Designing a minibinder against the ribonuclease P protein

The target was the protein component of ribonuclease P from Betaproteobacteria, part of the enzyme that trims the 5′ end of precursor tRNA.

Target sequence: MNFKFPSELRLLKTDDFSSVFNFRKRISGATLVINYRNNPLQYARLGLVVSKKVAKLSVDRNYMRRVLKELFRRNKANFSHLDLVIRPQKPFSHKNFNEIVQEFDMLIGKLKNK

The starting binder, 66 residues long: MEIDLTEPGVEAVLQPAKGGRKLLWIILPNALYGLIISEETAERMVRYIYRRYGIPVDIDENEADQ

Computed backbone of the complex, before any changes:
């Protein structure tokens, strides 16, 4: 992977990076973005990124993480060949829980065809 | 792989990783990059990214589930 920054960041040598991940494949709905890549394993791996731009309060971010972890657990057999990073692009709460479940189900349908 | 930090909408998030290291996520409109780096390197990158590109790195104390 070629990692291009200005010259000051070229001091970041290979031994400064123990691992580099690239997730160029993406699907999204109204709220969720899933970046994904194939993995050679027989089980899925999950990353969750909930930024402060989406929700300032940690309690709100933790709610969203908890929901997304649970949806992943319910469905991880469908992703056994993938690494996933799931990110909400706008906040959700218990008020839209059913909408988030419906969106997640739609997105996993698209991933099964990958 | 080329990461263009001048692209509009770039976000950055820093999370803890195993062994006292850090995981730096760089979020682009069409790609996501994750870098596992030392704490020392992360401190330098956070300052540099902010001062040079105006991107405040979001410090997330929750460990990645990777």
């Amino acid at each position: 992977m070629n990692f291009k920054f200005p010259s000051e960041l070229r001091l970041l040598k290979t031994d400064d990076f123990s691992s580099v991940f690239n997730f160029r494949k993406r699907i999204s709905g109204a709220t969720l973005v899933i970046n994904y890549r194939n993995n050679p394993l027989q089980y899925a791996r999950l990353g969750l990124v909930v930024s402060k731009k989406v929700a300032k309060l940690s309690v709100d971010r933790n709610y969203m993480r908890r929901v997304l972890k649970e949806l992943f657990r319910r469905n991880k057999a469908n992703f056994s060949h993938l690494d996933l990073v799931i990110r909400p692009q706008k906040p959700f709460s218990h008020k839209n829980f059913n909408e988030i479940v419906q969106e997640f189900d739609m997105l996993i349908g698209k991933l099964k065809n990958k | 792989m080329e990461i263009d930090l001048t692209e509009p909408g770039v976000e950055a998030v820093l999370q803890p990783a195993k062994g006292g290291r850090k995981l730096l996520w760089i979020i682009l409109p069409n790609a996501l990059y994750g870098l596992i780096i030392s704490e020392e390197t992360a401190e330098r990158m956070v300052r540099y990214i902010y001062r040079r590109y105006g991107i405040p790195v979001d410090i997330d104390e929750n460990e990645a589930d990777q």

The site centred on a face of the target's β-sheet, where F21, F23, V49 and V85 formed a hydrophobic patch. Around it lay basic target residues, including R24, R26, K52, K53, R87 and the helical R61, R65 and K69. The binder's third strand paired with target residues S18 to F23, while its fourth strand and tail ran past target K52, R65 and L46.

All structures and outcomes here were computed, not measured, and real binding may differ. Below, residues belong to the binder unless marked as the target's, and the starting design served as the first lead.

Trial 1. P29W, Y33F and Y53L were made together. The backbone of loop residue P29 had hydrogen-bonded to target R26, Y33 had contacted target N22 and R24, and Y53 in the helix had rested on target P6. Computed binding went down sharply, and the binder could no longer be placed reliably. Losing the proline may have disturbed its loop, but the changes could not be separated.

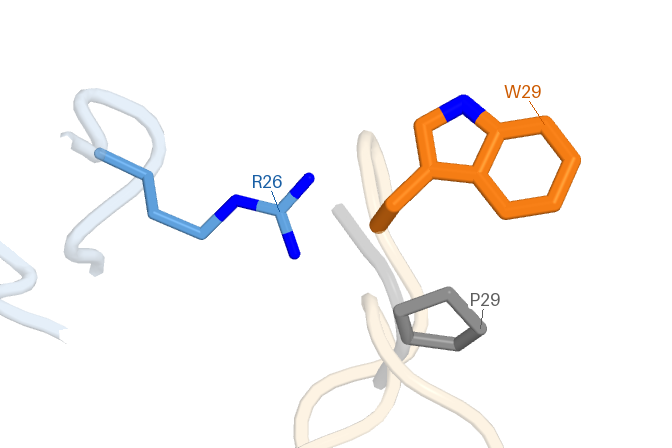
P29W laid onto the earlier pose beside target R26, with the old side chain gray, the new one orange and target residues blue. These views use one predicted model apiece and draw its polar contacts as dashes; the text follows the consensus of the predictions, so the two can differ.

Trial 2. N30E and E63L altered two loop residues: N30 had grazed target R24, and E63 had no lasting partner. Computed binding held level, so neither was kept. E30 still only brushed the arginine and L63 found no partner, suggesting that neither was placed to contribute much.

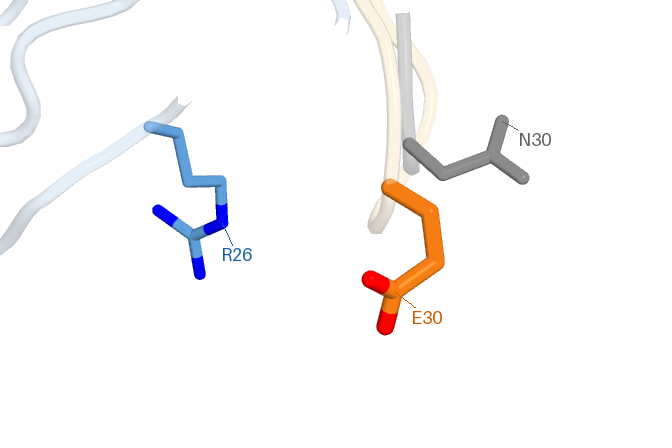
N30E, shown with target R26.

Trial 3. N30Q, at that same loop position, was paired with G34Y in the third strand, where the glycine had hydrogen-bonded backbone to backbone with target F21. Computed binding went down, leaving no dependable model of the complex. A bulky ring in the middle of the paired strand seemed the likelier cause.

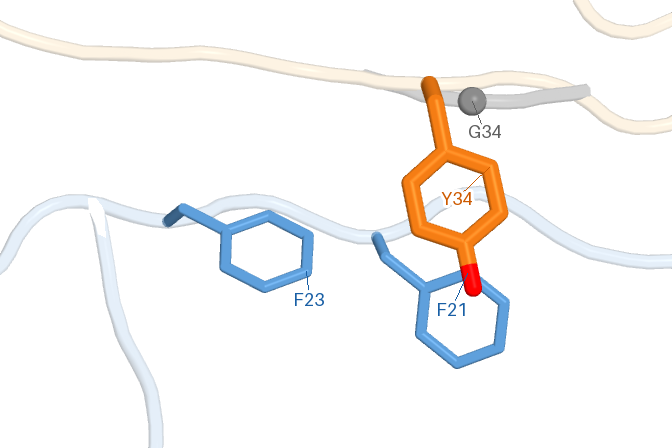
G34Y, shown with target F21 and F23.

Trial 4. G34Y was then made alone, again opposite target F21. Computed binding dropped steeply, and the binder's position was again uncertain. This change was therefore sufficient to do harm. Glycine probably left room for target F21 and F23, letting the strands approach as a tyrosine could not.

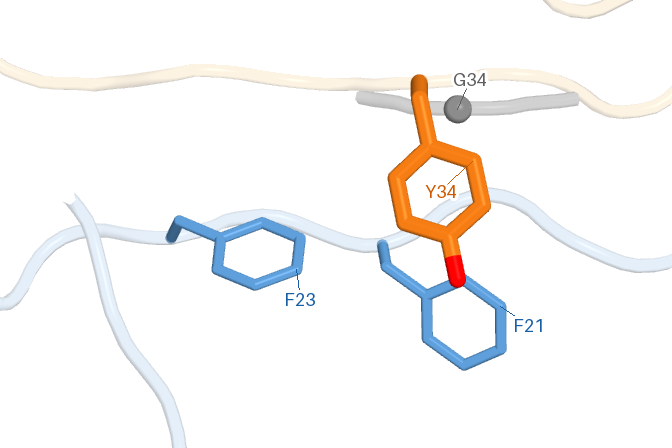
The single change G34Y beside target F21 and F23.

Trial 5. N62L and D65I made the tail more hydrophobic. N62 had lain against target R65, and D65 had formed a salt bridge with target K69. Computed binding hardly moved, and the starting design remained the current lead. Both new side chains lay against those same partners, and I65 added a backbone hydrogen bond to target L46, perhaps offsetting the lost charge pair.

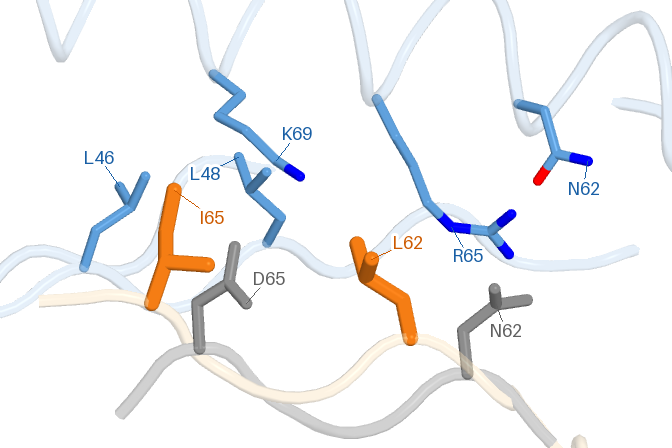
D65I and N62L among target L46, L48, N62, R65 and K69.

Trial 6. Y33F removed the hydroxyl from a third-strand tyrosine that had rested on target N22 and hydrogen-bonded to target R24. With computed binding essentially unchanged, it was not kept. The ring still met target N22, so the lost hydrogen bond appeared dispensable, and this change alone could not account for trial 1.

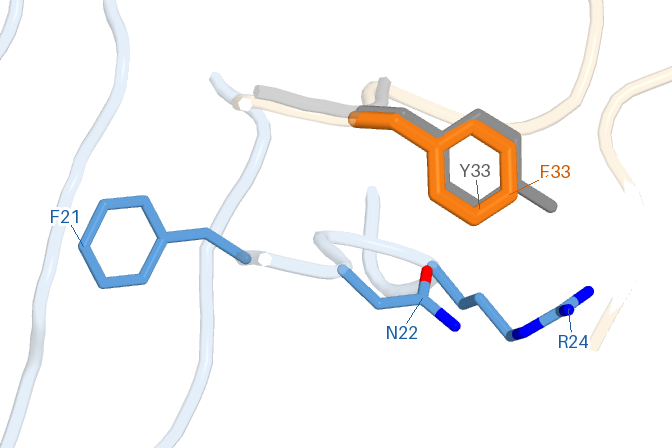
Y33F with target F21, N22 and R24.

Trial 7. L32M changed a third-strand leucine that had paired with the backbone of target F23 and packed against target F23, N35 and V85. Computed binding went up, making this the current lead. Methionine kept the backbone bond and traded packing against target F23 for target R87. Elsewhere, L23 met target F21, A31 met target R24, and D58 hydrogen-bonded to target S51. The longer, unbranched chain may have let the sheet settle more closely.

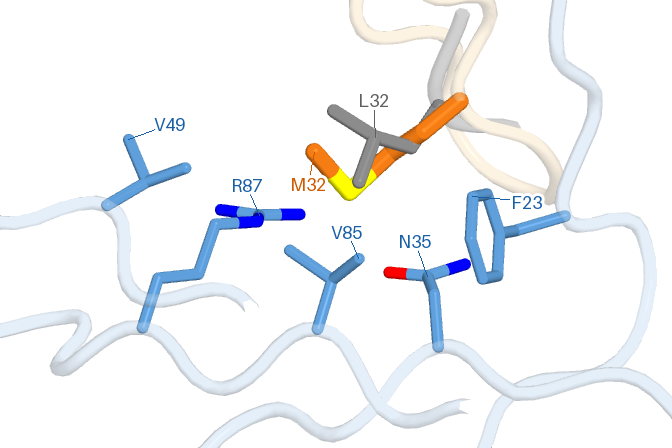
L32M among target F23, N35, V49, V85 and R87.

Trial 8. L28K in the second strand, Y50R in the helix and N62H in the tail came together. Only N62 had made a steady contact, against target R65. Computed binding rose, and all three joined L32M in the current lead. H62 kept that contact and added a hydrogen bond to target K69, while K28 and R50 found no partner. The histidine offered the most visible explanation, though it was never tested alone.

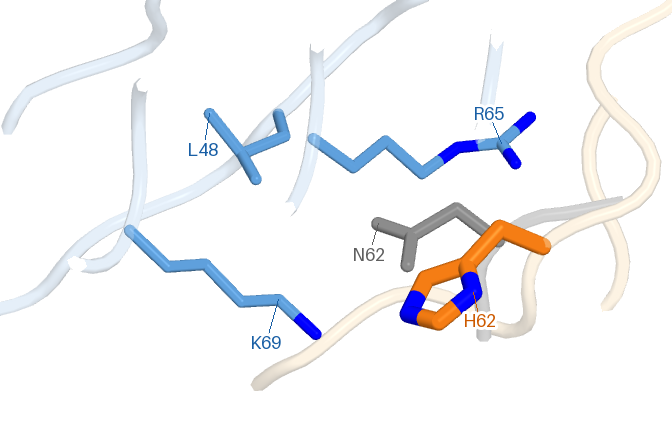
N62H with target L48, R65 and K69.

Trial 9. K22R, N30S and I37M altered marginal positions. K22 in the second strand had no steady partner, N30 had skimmed target R24 and R26, and I37 in the third strand had grazed target D16. Computed binding went down. M37 reached target F17, but L23 left target F21 and D58 lost hydrogen bonds to target S51 and K53. Those losses may have outweighed the local gain.

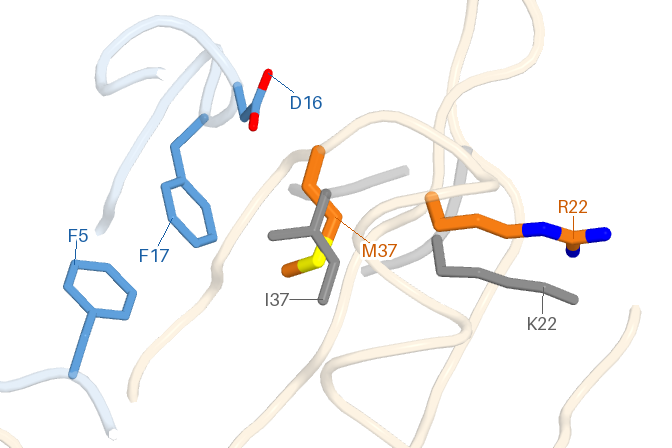
I37M and K22R, shown with target F5, D16 and F17.

Trial 10. L23F and Y48R replaced a second-strand leucine lying on target F21 and a helix tyrosine lying on target P6 and L9. The result was a fall in computed binding. F23 retained the leucine's contact, but R48 gave up its packing and sat near target R10. Repulsion between the arginines was a plausible cause, though the larger ring at position 23 could not be cleared.

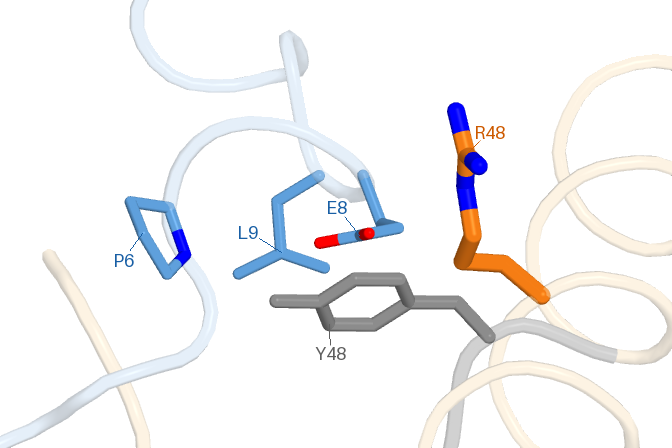
Y48R with target P6, E8 and L9.

Trial 11. I3Y was combined with D60S. I3, near the N-terminus, had brushed target F3, while D60 in the fourth strand had bonded to the backbone of target V50 and formed a salt bridge with target R65. Computed binding fell a long way. Y3 settled against target F3 and S60 kept the backbone bond, but positions 60 and 61 both lost their salt bridges to target R65. The missing charge probably mattered most.

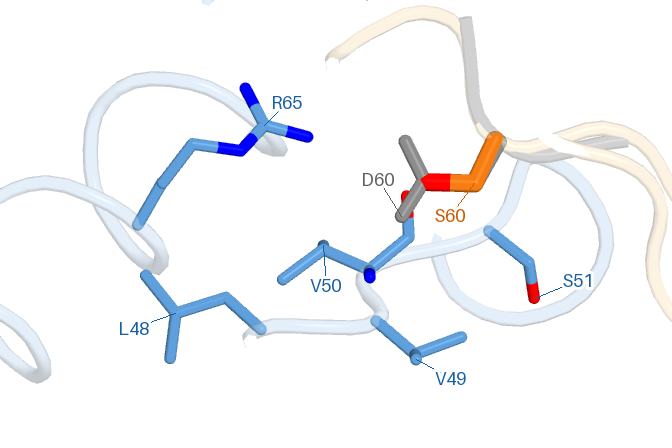
D60S among target L48, V49, V50, S51 and R65.

Trial 12. K22R and N30S were tried with the helix change R47E. Of the old residues, only N30 had even lightly met the target, at R24 and R26. Computed binding went down heavily. None of the new side chains gained a partner, and the L23 and D58 contacts lost in trial 9 disappeared again. The local contacts did not explain so large a fall.

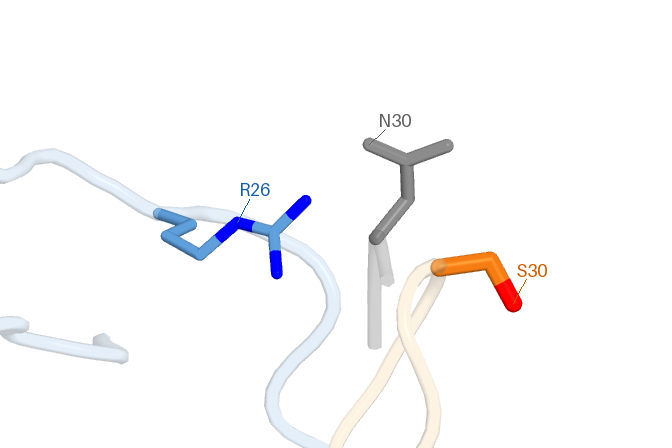
N30S, shown with target R26.

Trial 13. R44W and D60Y replaced a helix arginine lying against target L12 and the aspartate that engaged target V50 and R65. Computed binding plunged, and no trustworthy arrangement of the complex emerged. Losing the acid again was a reasonable suspect, although either large ring might also have crowded the interface.

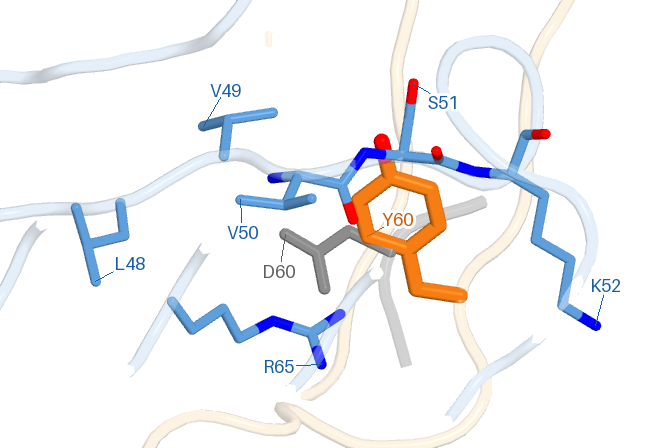
D60Y laid onto the earlier pose, with target L48 to K52 and R65.

Trial 14. G19D alone changed a loop glycine that had made no lasting contact with the target. Computed binding went far down. D19 found no partner either, yet L23 left target F21 and D58 lost its bonds to target S51 and K53. The effect was presumably indirect: glycine tolerates backbone angles that other residues resist, and this turn may have needed them.

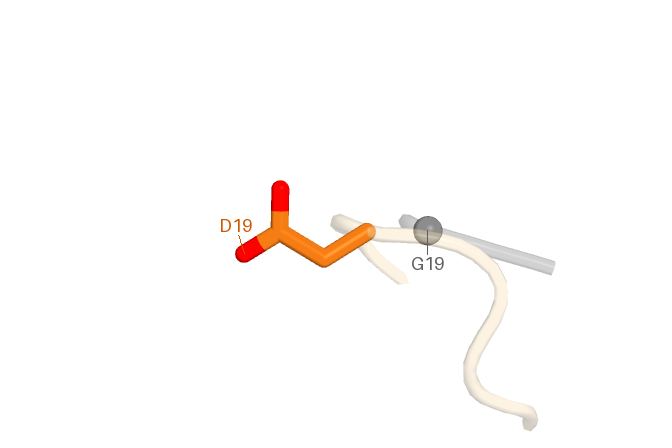
G19D, with no target residue near enough to draw.

Trial 15. G19D, N30S and P56K all fell in loops, where only N30 had grazed the target. There was a large drop in computed binding. The binder shifted, bringing I3 and L5 onto target F5 while shedding the same L23 and D58 contacts. G19D had been sufficient for a large drop by itself, so little could be inferred about its companions.

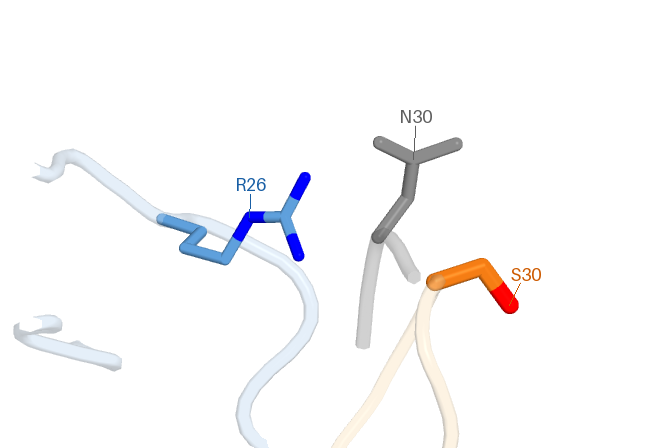
N30S in this variant, beside target R26.

Trial 16. I37M was paired with I49L in the helix. I37 had brushed target D16, and I49 had no regular target contact. Computed binding declined. M37 again reached target F17, and L23 and D58 again lost contacts as in trial 9. Apparently the added packing was not enough to improve the whole interface.

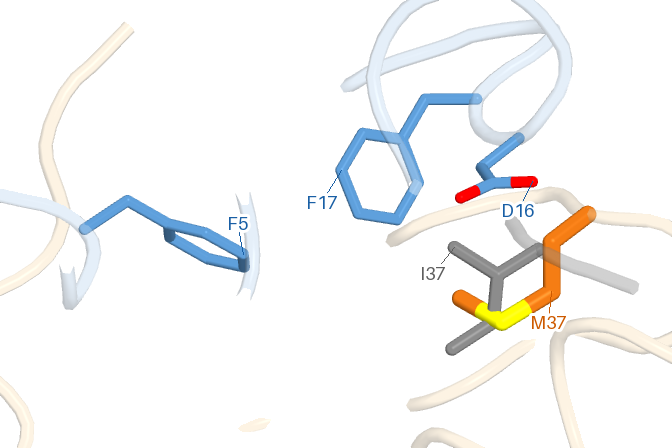
I37M with target F5, D16 and F17.

Trial 17. K22R and I49L were conservative changes at two positions without steady target partners. Computed binding went down. Neither new residue engaged the target, and the familiar L23 and D58 losses recurred. Their appearance after such different changes suggested an easily disturbed fit, but gave no specific cause.

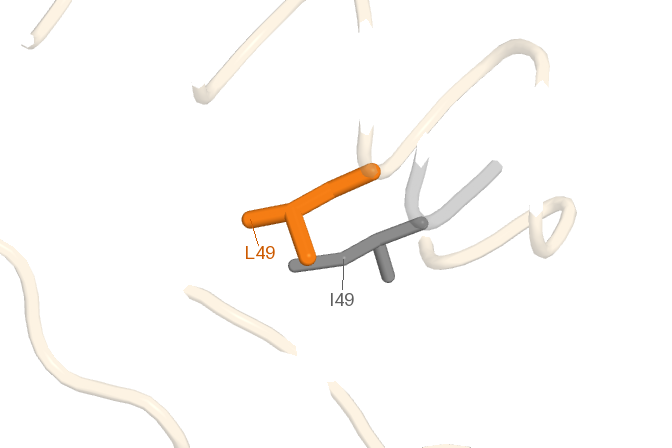
I49L, with no target residue close enough to show.

Trial 18. I3M, L35F and D60N were combined. I3 had skimmed target F3, L35 in the third strand had lain against target F5 and V20, and D60 had paired with target R65. Computed binding dropped markedly. M3 gained a backbone bond to target K4 and F35 added target F3 and F17, but N60 offered target R65 only a neutral hydrogen bond. Every replacement of D60 had now accompanied a large loss, pointing to its charge, although none was tested alone.

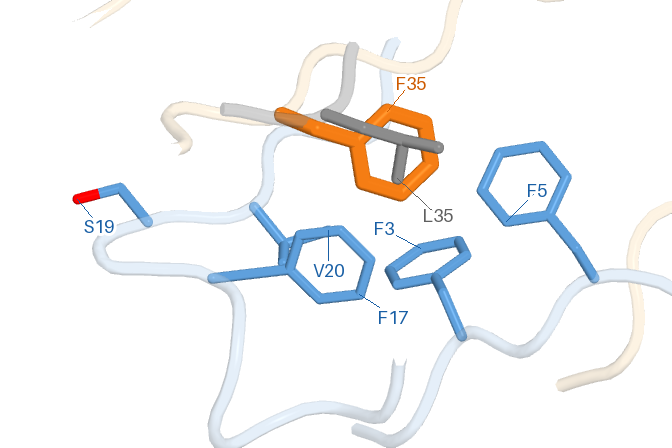
L35F among target F3, F5, F17, S19 and V20.

Trial 19. A31I and D58F added hydrophobic bulk to the third and fourth strands. A31 had lightly touched target F23, R24 and N35, while D58 had hydrogen-bonded to target S51 and the backbone of target K52 and K53. Computed binding went up, and both changes entered the current lead. I31 lay against target R24, and F58 gave up the hydrogen bonds but stayed against target K53. Elsewhere, E11, V13 and W25 gained packing against target K53, S51 and F21, respectively. Covering the aliphatic stems of basic residues probably helped, though neither change could be credited alone.

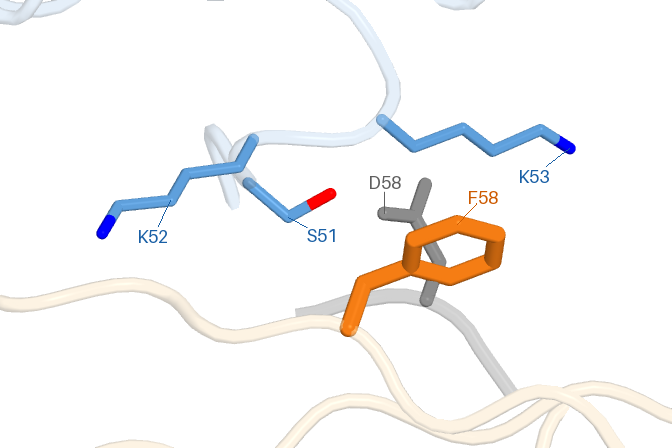
D58F with target S51, K52 and K53.

The design from trial 19 was the best overall, with computed binding far above that of the start. It carried L28K, A31I, L32M, Y50R, D58F and N62H.

Final sequence: MEIDLTEPGVEAVLQPAKGGRKLLWIIKPNIMYGLIISEETAERMVRYIRRRYGIPVFIDEHEADQ

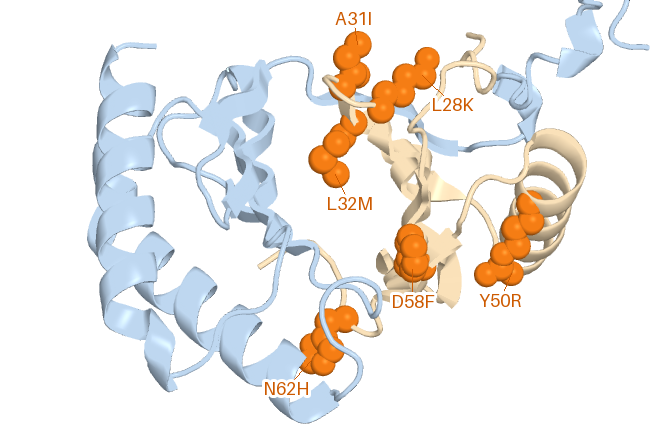
The final complex, with the target pale blue, the binder pale orange and side chains that differ from the start as orange spheres.

The predictions favored a binder that extended the target's sheet, with positions 32, 34 and 36 pairing backbones with target F23, F21, S19 and S18. They preferred glycine to tyrosine at 34 and methionine to leucine at 32, while either tyrosine or phenylalanine served at 33. V13, L23 and W25 covered the hydrophobic patch, and L35, I37 and M45 gathered around target F17. Along the basic rim, the favored design kept an acid at 60 for target R65 and had histidine at 62, with hydrophobic side chains at 31 and 58 against target R24 and K53. Those rim preferences all came from combined changes.

The predictions argued against bulk at 34 and aspartate in place of G19 and, less directly, against neutralizing D60 or placing a positive charge at 48 near target R10. Extra packing against target F3 or F17 did not rescue designs that lost contacts elsewhere.